Client: My target is an RPW8 domain-containing protein from Ziziphus jujuba, possibly just one domain of it, and I have a 67-residue minibinder.

Target sequence: MALVAAFGLLFDAVRDVNNNTSKFKFQLKRIKGKLEALDPLIKQIKEFDSELDLQKWEARDFEEQMTEGERVVRFCPQLHLWNIRKKHHCTEKLLELDESLKRLMQILQIQIIRDLKETLILTNDIHRKIMGIRK

Starting design: DDPEEKLVKPYKKLLKLLEKIEDFDDDDDDDDDVEVFKLTAEMFKVVKELKKYIEYLLEKNEKAASQ

Predicted structure:
Amino acid sequence: MALVAAFGLLFDAVRDVNNNTSKFKFQLKRIKGKLEALDPLIKQIKEFDSELDLQKWEARDFEEQMTEGERVVRFCPQLHLWNIRKKHHCTEKLLELDESLKRLMQILQIQIIRDLKETLILTNDIHRKIMGIRK
Amino acid sequence: DDPEEKLVKPYKKLLKLLEKIEDFDDDDDDDDDVEVFKLTAEMFKVVKELKKYIEYLLEKNEKAASQ
């Protein structure tokens, strides 16, 4: 299953569940915010495209985490409130999902900023040597 | 095409976006992590467009130099 497909299923699950329950609202709101921020960039990713330098094992790990995240997001709000151990388990799983999304955002940010800096250098070089364009 | 539109304006836009990101490094809360990432995604889009034009210019210039 491709990373983009797993992301879409998780996004839909969070949107659907966040509208229908008061349980885990804080955790789901944080997760929803990160998914909304990632969505425009993920839609530009072609499967295993070299534009974003995710190694194949990292992409598969994130795909697995998003697939498990979808299951947790859909399942945990259905639990009875009197089971405190199950509530703590679900909170822990939602925190793990939130941290996984944060890590993905950090990896992508580092790569994009690196790529930007390389492009600025190349642009300056072209400006001086080939086009003669001055600011 | 027009170098002002295809090279200079995107270059300046990237510099402005980078400056905005540096402003968020000012000890702000978790909410700003999402906003900083949105700026990063905008940078990605502009970088892709600029790289395509740069590759076009480099290929064009190599052909002229070889003749």

How does the binder sit?

Consultant: The structures and binding outcomes here all come from computation, with nothing measured. The binder lays two helices against a helical target surface. In its first helix, Y11, L14 and L15 gather around target L120. In its second, F37 and F44 cover hydrophobic ground around target L41, while D30 and K51 form salt bridges with target R30 and D115, respectively.

Client: What does K48H do?

Consultant: Predicted binding is improved, and this becomes the current lead. The second-helix lysine only grazes target Q44 and E51, whereas histidine rests against target F48. Binder F44 also gains contact with target I45 and F48, so a ring probably suits this aromatic patch better than a flexible, charged chain.

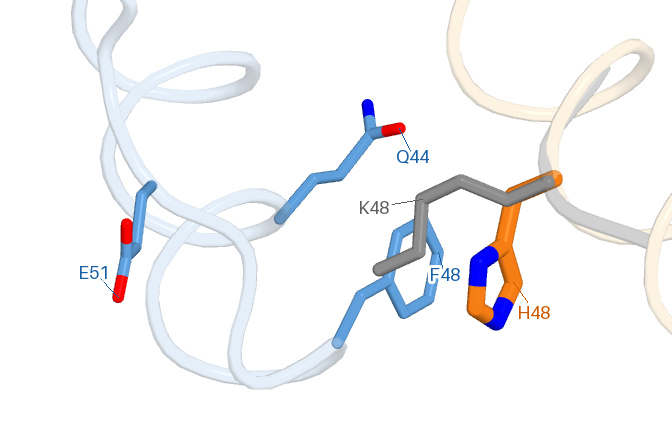
K48H near target Q44, F48 and E51, with the old side chain gray, the new one orange and target residues blue. Throughout, dashed lines are the polar contacts of just the one model drawn; a bond that most other predictions lack is treated as absent in the text.

Client: And V34M/F37M/T40A/L50T?

Consultant: Predicted binding is unchanged, so the lead stays. Binder M34 moves from target K34 to E36 and A37, and binder M37 gives up target L38 and L108. Alanine at 40 loses threonine's hydrogen bond to target Q109, while binder T50 still meets target T119. Gains and losses may cancel.

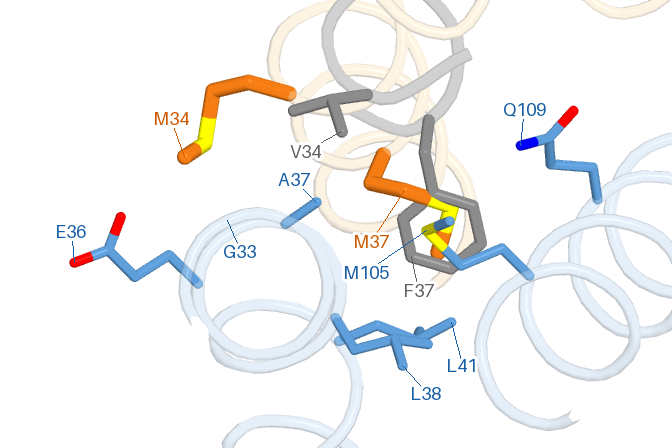
F37M and V34M with target E36, A37, L38, L41, M105 and Q109.

Client: How about A41E?

Consultant: It is predicted to be severely damaging. This second-helix alanine lightly touches target L41 and Q44, and with glutamate no reliable binding arrangement emerges. A larger, charged group probably cannot be accommodated so near the target's leucine.

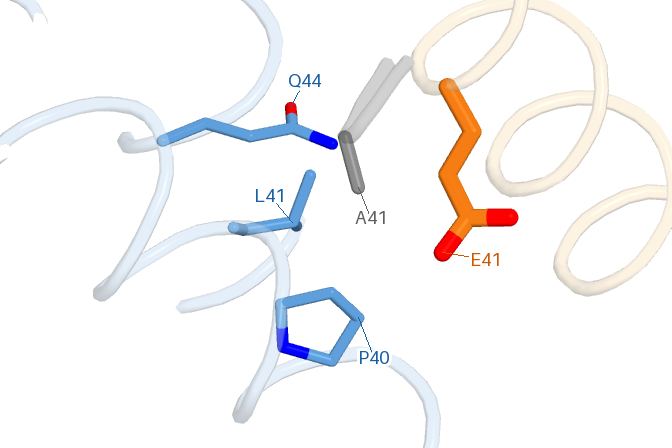
A41E beside target P40, L41 and Q44.

Client: What about Y11R/D33Q/V47I/K60R?

Consultant: The set is predicted to be advantageous and becomes the current lead. Binder R11 keeps tyrosine's contacts with target L120 and T123, adding hydrogen bonds to the L120 backbone, T123 and N124. Binder Q33 trades a salt bridge with target K102 for simple contact, binder I47 lies against target D115 and L116, and binder R60 stays clear. Arginine's hydrogen bonds may help, but no change is isolated.

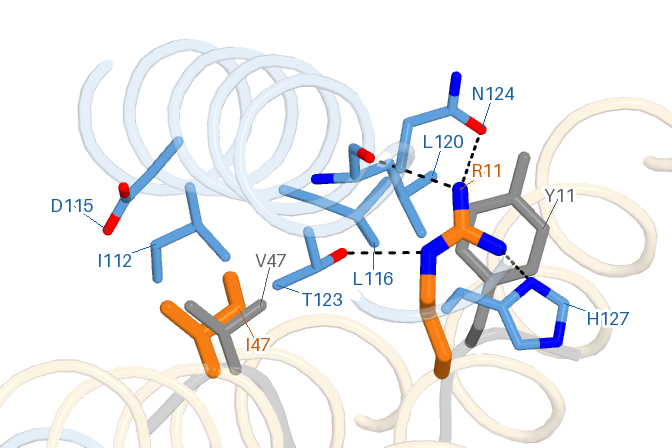
Y11R and V47I with target D115, L116, L120, T123 and N124.

Client: How does L14A/I21E/Q33K/F37I fare?

Consultant: Predicted binding is reduced. Binder A14 still meets target L116 and L120, but with less bulk, and binder I37 loses target L108. Binder E21 brings charge to target I113, while binder K33 sits by the like-charged target K102. Any of these could contribute.

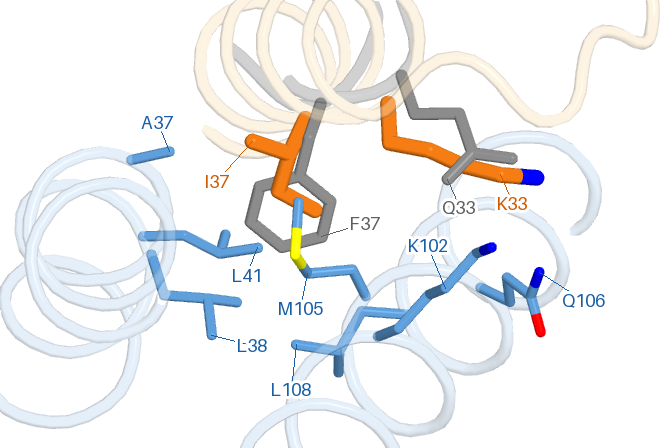
F37I and Q33K with target A37, L38, L41, K102, M105 and L108.

Client: What about F37M alone?

Consultant: It is predicted to be tolerated, without displacing the lead. Methionine keeps target A37, L38, L41 and M105, losing L108. A flexible hydrophobic chain apparently serves this patch about as well as the ring.

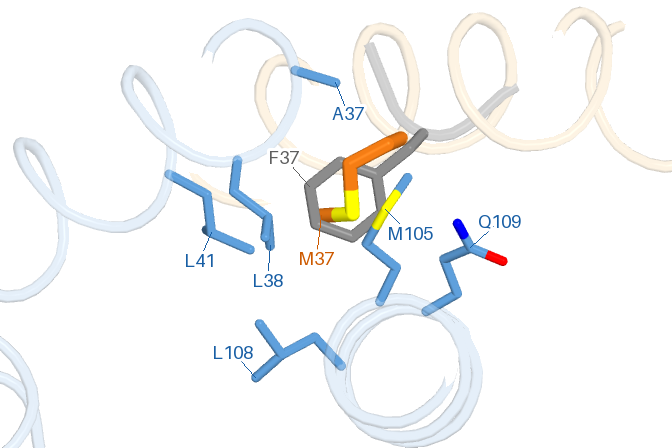
F37M among target A37, L38, L41, M105 and L108.

Client: And I47A?

Consultant: That is predicted to be damaging. Isoleucine lies against target D115 and L116, and alanine reaches neither. Binder M43 and I54 also lose contacts, suggesting that bulk here helps seat the second helix.

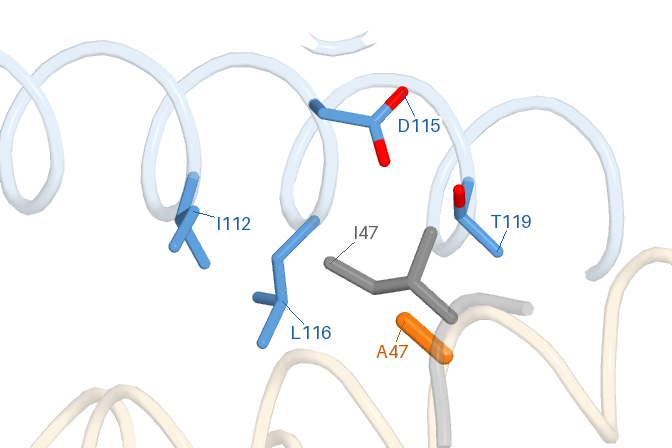
I47A near target I112, D115, L116 and T119.

Client: What happens with V8I/I21A/D30Q/F44Y?

Consultant: Predicted binding holds level, and the lead stays. Binder I8 keeps target H127, while binder A21 loses target I113. Binder Q30 replaces salt bridges to target R30 and K34 with hydrogen bonds, and removes a like charge near target D98, possibly an even trade. Binder Y44 retains phenylalanine's partners.

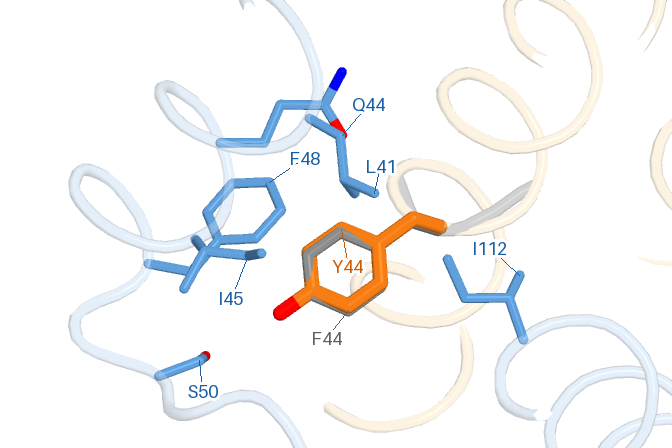
F44Y with target L41, Q44, I45, F48 and I112.

Client: How about L15I/F37M/I54V/N61A?

Consultant: Together they improve predicted binding and become the current lead. Binder I15 stays on target L120, and binder M37 exchanges target L41 and L108 for Q109. Binder V54 keeps target L122 and swaps T123 for I126, while position 61 makes no lasting contact before or after. Since F37M alone is neutral, the gain probably involves the other changes, though the contacts don't show how.

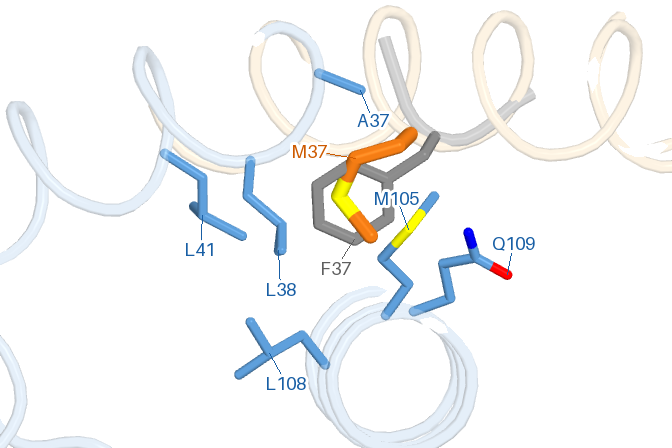
F37M with target A37, L38, L41, M105, L108 and Q109.

Client: And Q33E/T40I/H48P/L57E?

Consultant: Predicted binding is sharply reduced. Proline at 48 loses target F48 and probably disturbs the second helix, since it lacks a backbone hydrogen-bond donor. Binder E33 loses glutamine's hydrogen bond to the target K102 backbone. Binder I40 adds target I113, and binder E57 puts charge against target I126. Proline is a plausible cause, but is not isolated.

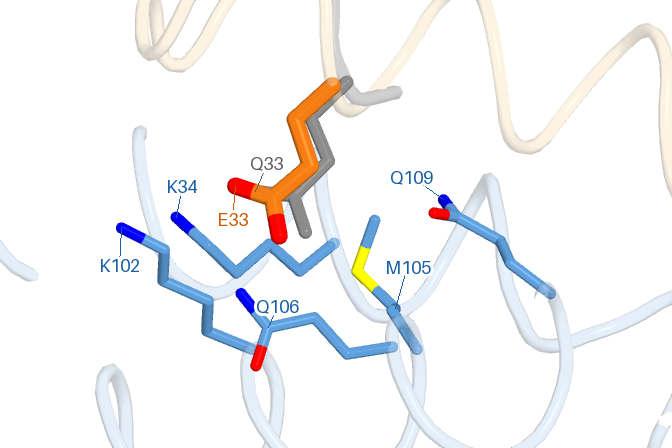
Q33E near target K102, M105, Q106 and Q109.

Client: What does D25Y do?

Consultant: It leaves predicted binding unchanged and is not carried forward. Neither side chain at this binder loop position engages the target.

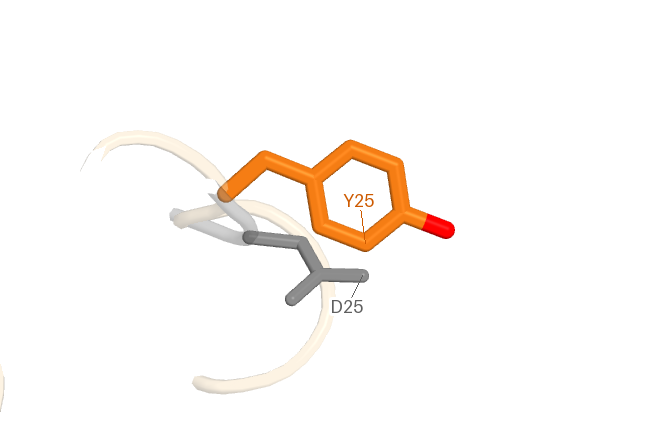
D25Y, with no target residue close enough to draw.

Client: What about Q33N/M37R/A41F/F44Y?

Consultant: The combination is predicted to be very damaging, with no dependable placement of the binder. In the lead, binder Q33 hydrogen-bonds to target K102, and binder M37, A41 and F44 cover the largely hydrophobic stretch from target A37 to F48. Charge at 37 or crowding at 41 could disrupt that. F44Y is less suspect, having appeared in a tolerated design.

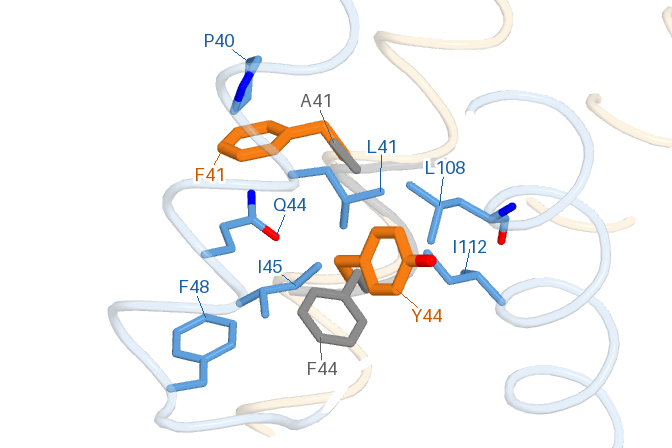
F44Y and A41F laid onto the earlier design's pose, with target P40, L41, Q44, F48 and I112.

Client: And D30Q/A41L/M43Y/K45W?

Consultant: Predicted binding is greatly reduced. Leucine at 41 only brushes the target, losing alanine's backbone hydrogen bond to target Q44. Binder Y43 loses methionine's hold on target I112 and L116, and binder W45 finds no partner. Binder Q30 trades its salt bridges for a hydrogen bond to target R30. The larger side chains may keep the helix from settling.

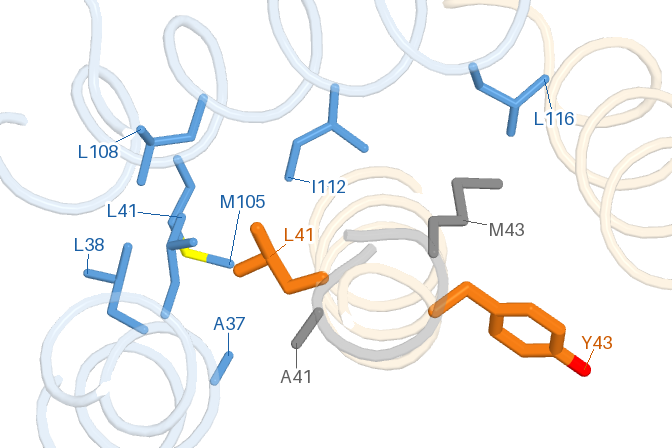
A41L and M43Y with target A37, L41, I112 and L116.

Client: How does L14F/L18I/Q33R/A41E fare?

Consultant: Predicted binding drops steeply, and the complex has no trustworthy arrangement. In the lead, binder L14 and L18 touch target L116, and binder Q33 meets target K102, where arginine might be repelled. A41E is severely damaging alone in the earlier prediction, so it could explain this without the others.

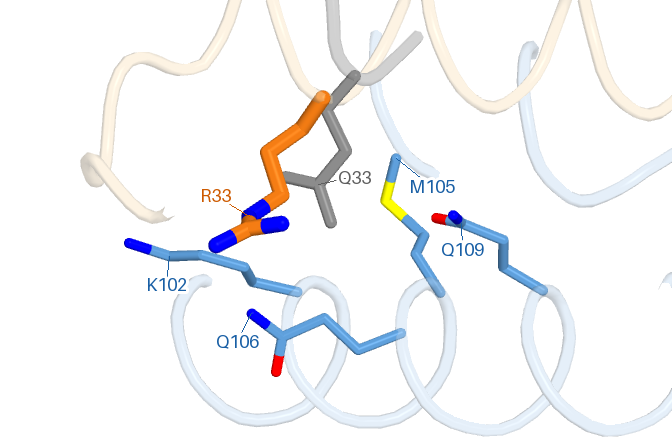
Q33R near target K102, M105, Q106 and Q109.

Client: What about L7D/V34I/K51Q/L57R?

Consultant: These are predicted to be highly damaging, and the binder shifts position. Binder D7 loses leucine's contacts with target T123 and H127. Binder Q51 replaces the salt bridge to target D115 with a hydrogen bond to T119. Binder I34 adds target G33, and binder R57 skims target I130. Losing both a hydrophobic contact and a charge pair may loosen the fit.

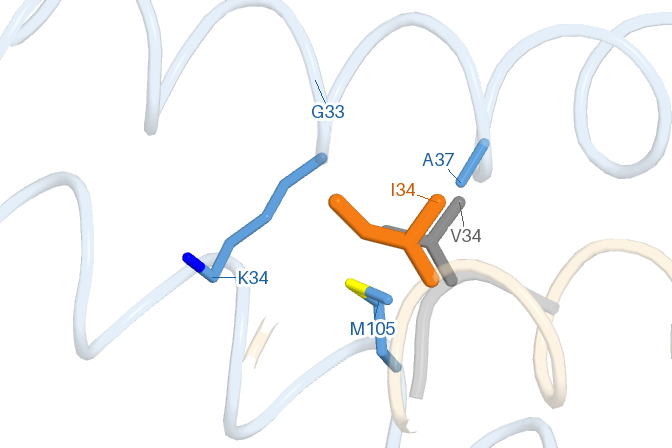
V34I with target G33, K34, A37 and M105.

Client: And A65L?

Consultant: Predicted binding is unchanged, so the lead stands. At this far end of the second helix, neither alanine nor leucine has a lasting target partner.

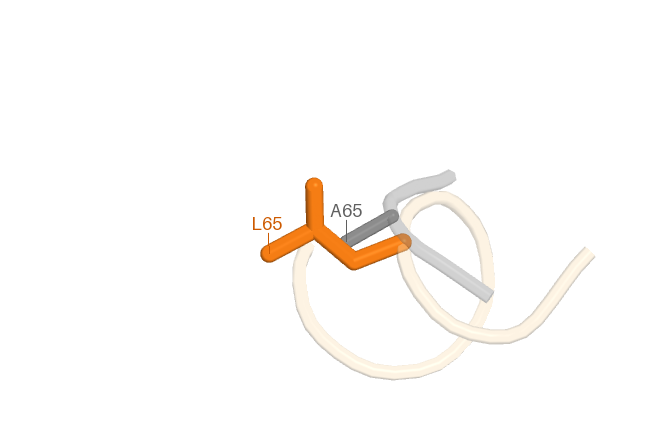
A65L, with no target residue within drawing range.

Client: How about M37Y/I47L/H48F/V54A?

Consultant: This design has reduced predicted binding. Binder Y37 loses target L38 and Q109, and binder A54 loses target L122 while only grazing I126. Binder L47 adds target T119, and phenylalanine at 48 still meets target F48. The poorer fit at 37 and 54 may be responsible.

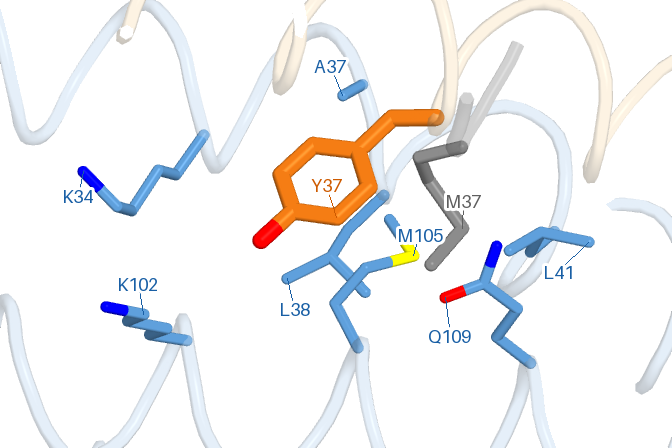
M37Y with target A37, L38, M105 and Q109.

Client: What does E55A do?

Consultant: It is predicted to be tolerated, but isn't kept. This second-helix position makes no consistent target contact either way, so its charge seems dispensable.

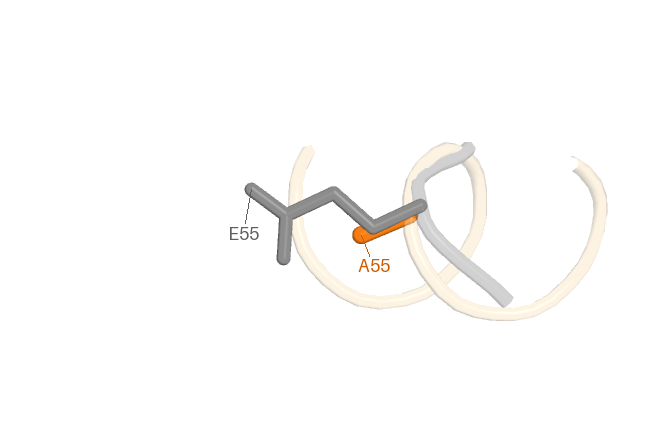
E55A, with no target residue near enough to show.

Client: And P3K/L7I/L18S/V34P?

Consultant: The prediction is for reduced binding. Binder K3 reaches target H127, but binder I7 loses that residue and only skims target T123 and I126. Binder S18 offers target L116 a small polar group in place of leucine. Binder P34 loosens contact with target A37 and may distort the second helix. Their effects cannot be separated.

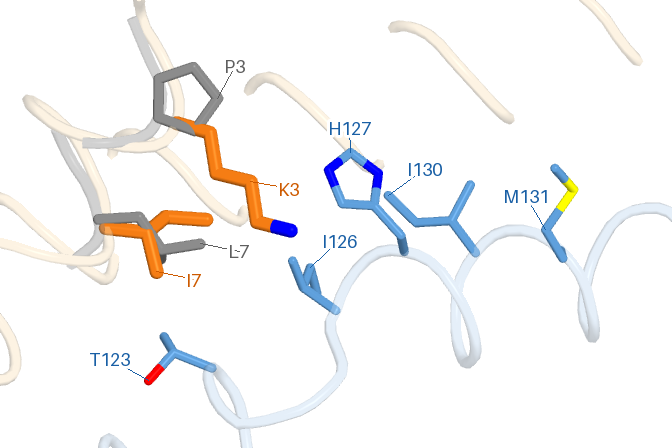
L7I and P3K with target T123, I126, H127 and I130.

Client: Which design is best overall, and what does this target want?

Consultant: The best carries Y11R/L15I/D33Q/F37M/V47I/K48H/I54V/K60R/N61A. Its predicted binding is greatly improved over the start, and its interface is modelled with confidence.

Final design: DDPEEKLVKPRKKLIKLLEKIEDFDDDDDDDDQVEVMKLTAEMFKVIHELKKYVEYLLERAEKAASQ

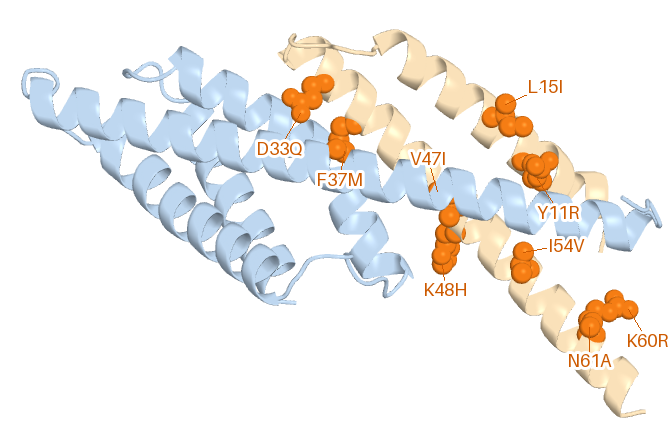
The whole final complex, with the target pale blue, the binder pale orange and side chains that differ from the start as orange spheres.

Consultant: The predictions favor a mostly hydrophobic second-helix face. That means methionine or phenylalanine at binder 37 against target L38 and M105, a small alanine at 41 against target L41, and an aromatic ring at 44 beside histidine at 48, both meeting target F48. Position 47 needs hydrophobic bulk, such as isoleucine, against target L116. The support is clearest at 37, 41, 47 and 48, where single changes are available.

With less certainty, they favor binder L7, L14, I15, L18, M43 and V54 along the target helix running from I112 to H127. Polar partners complete the interface: binder R11 by target L120 and T123, Q33 by target K102, and K51 opposite target D115.

The predictions argue against glutamate at binder 41 and alanine at 47. From combined changes, they also discourage bulky residues at 41, proline within the second helix, and charge on hydrophobic contact positions. The changes at binder 25, 55 and 65 make no appreciable difference to predicted binding.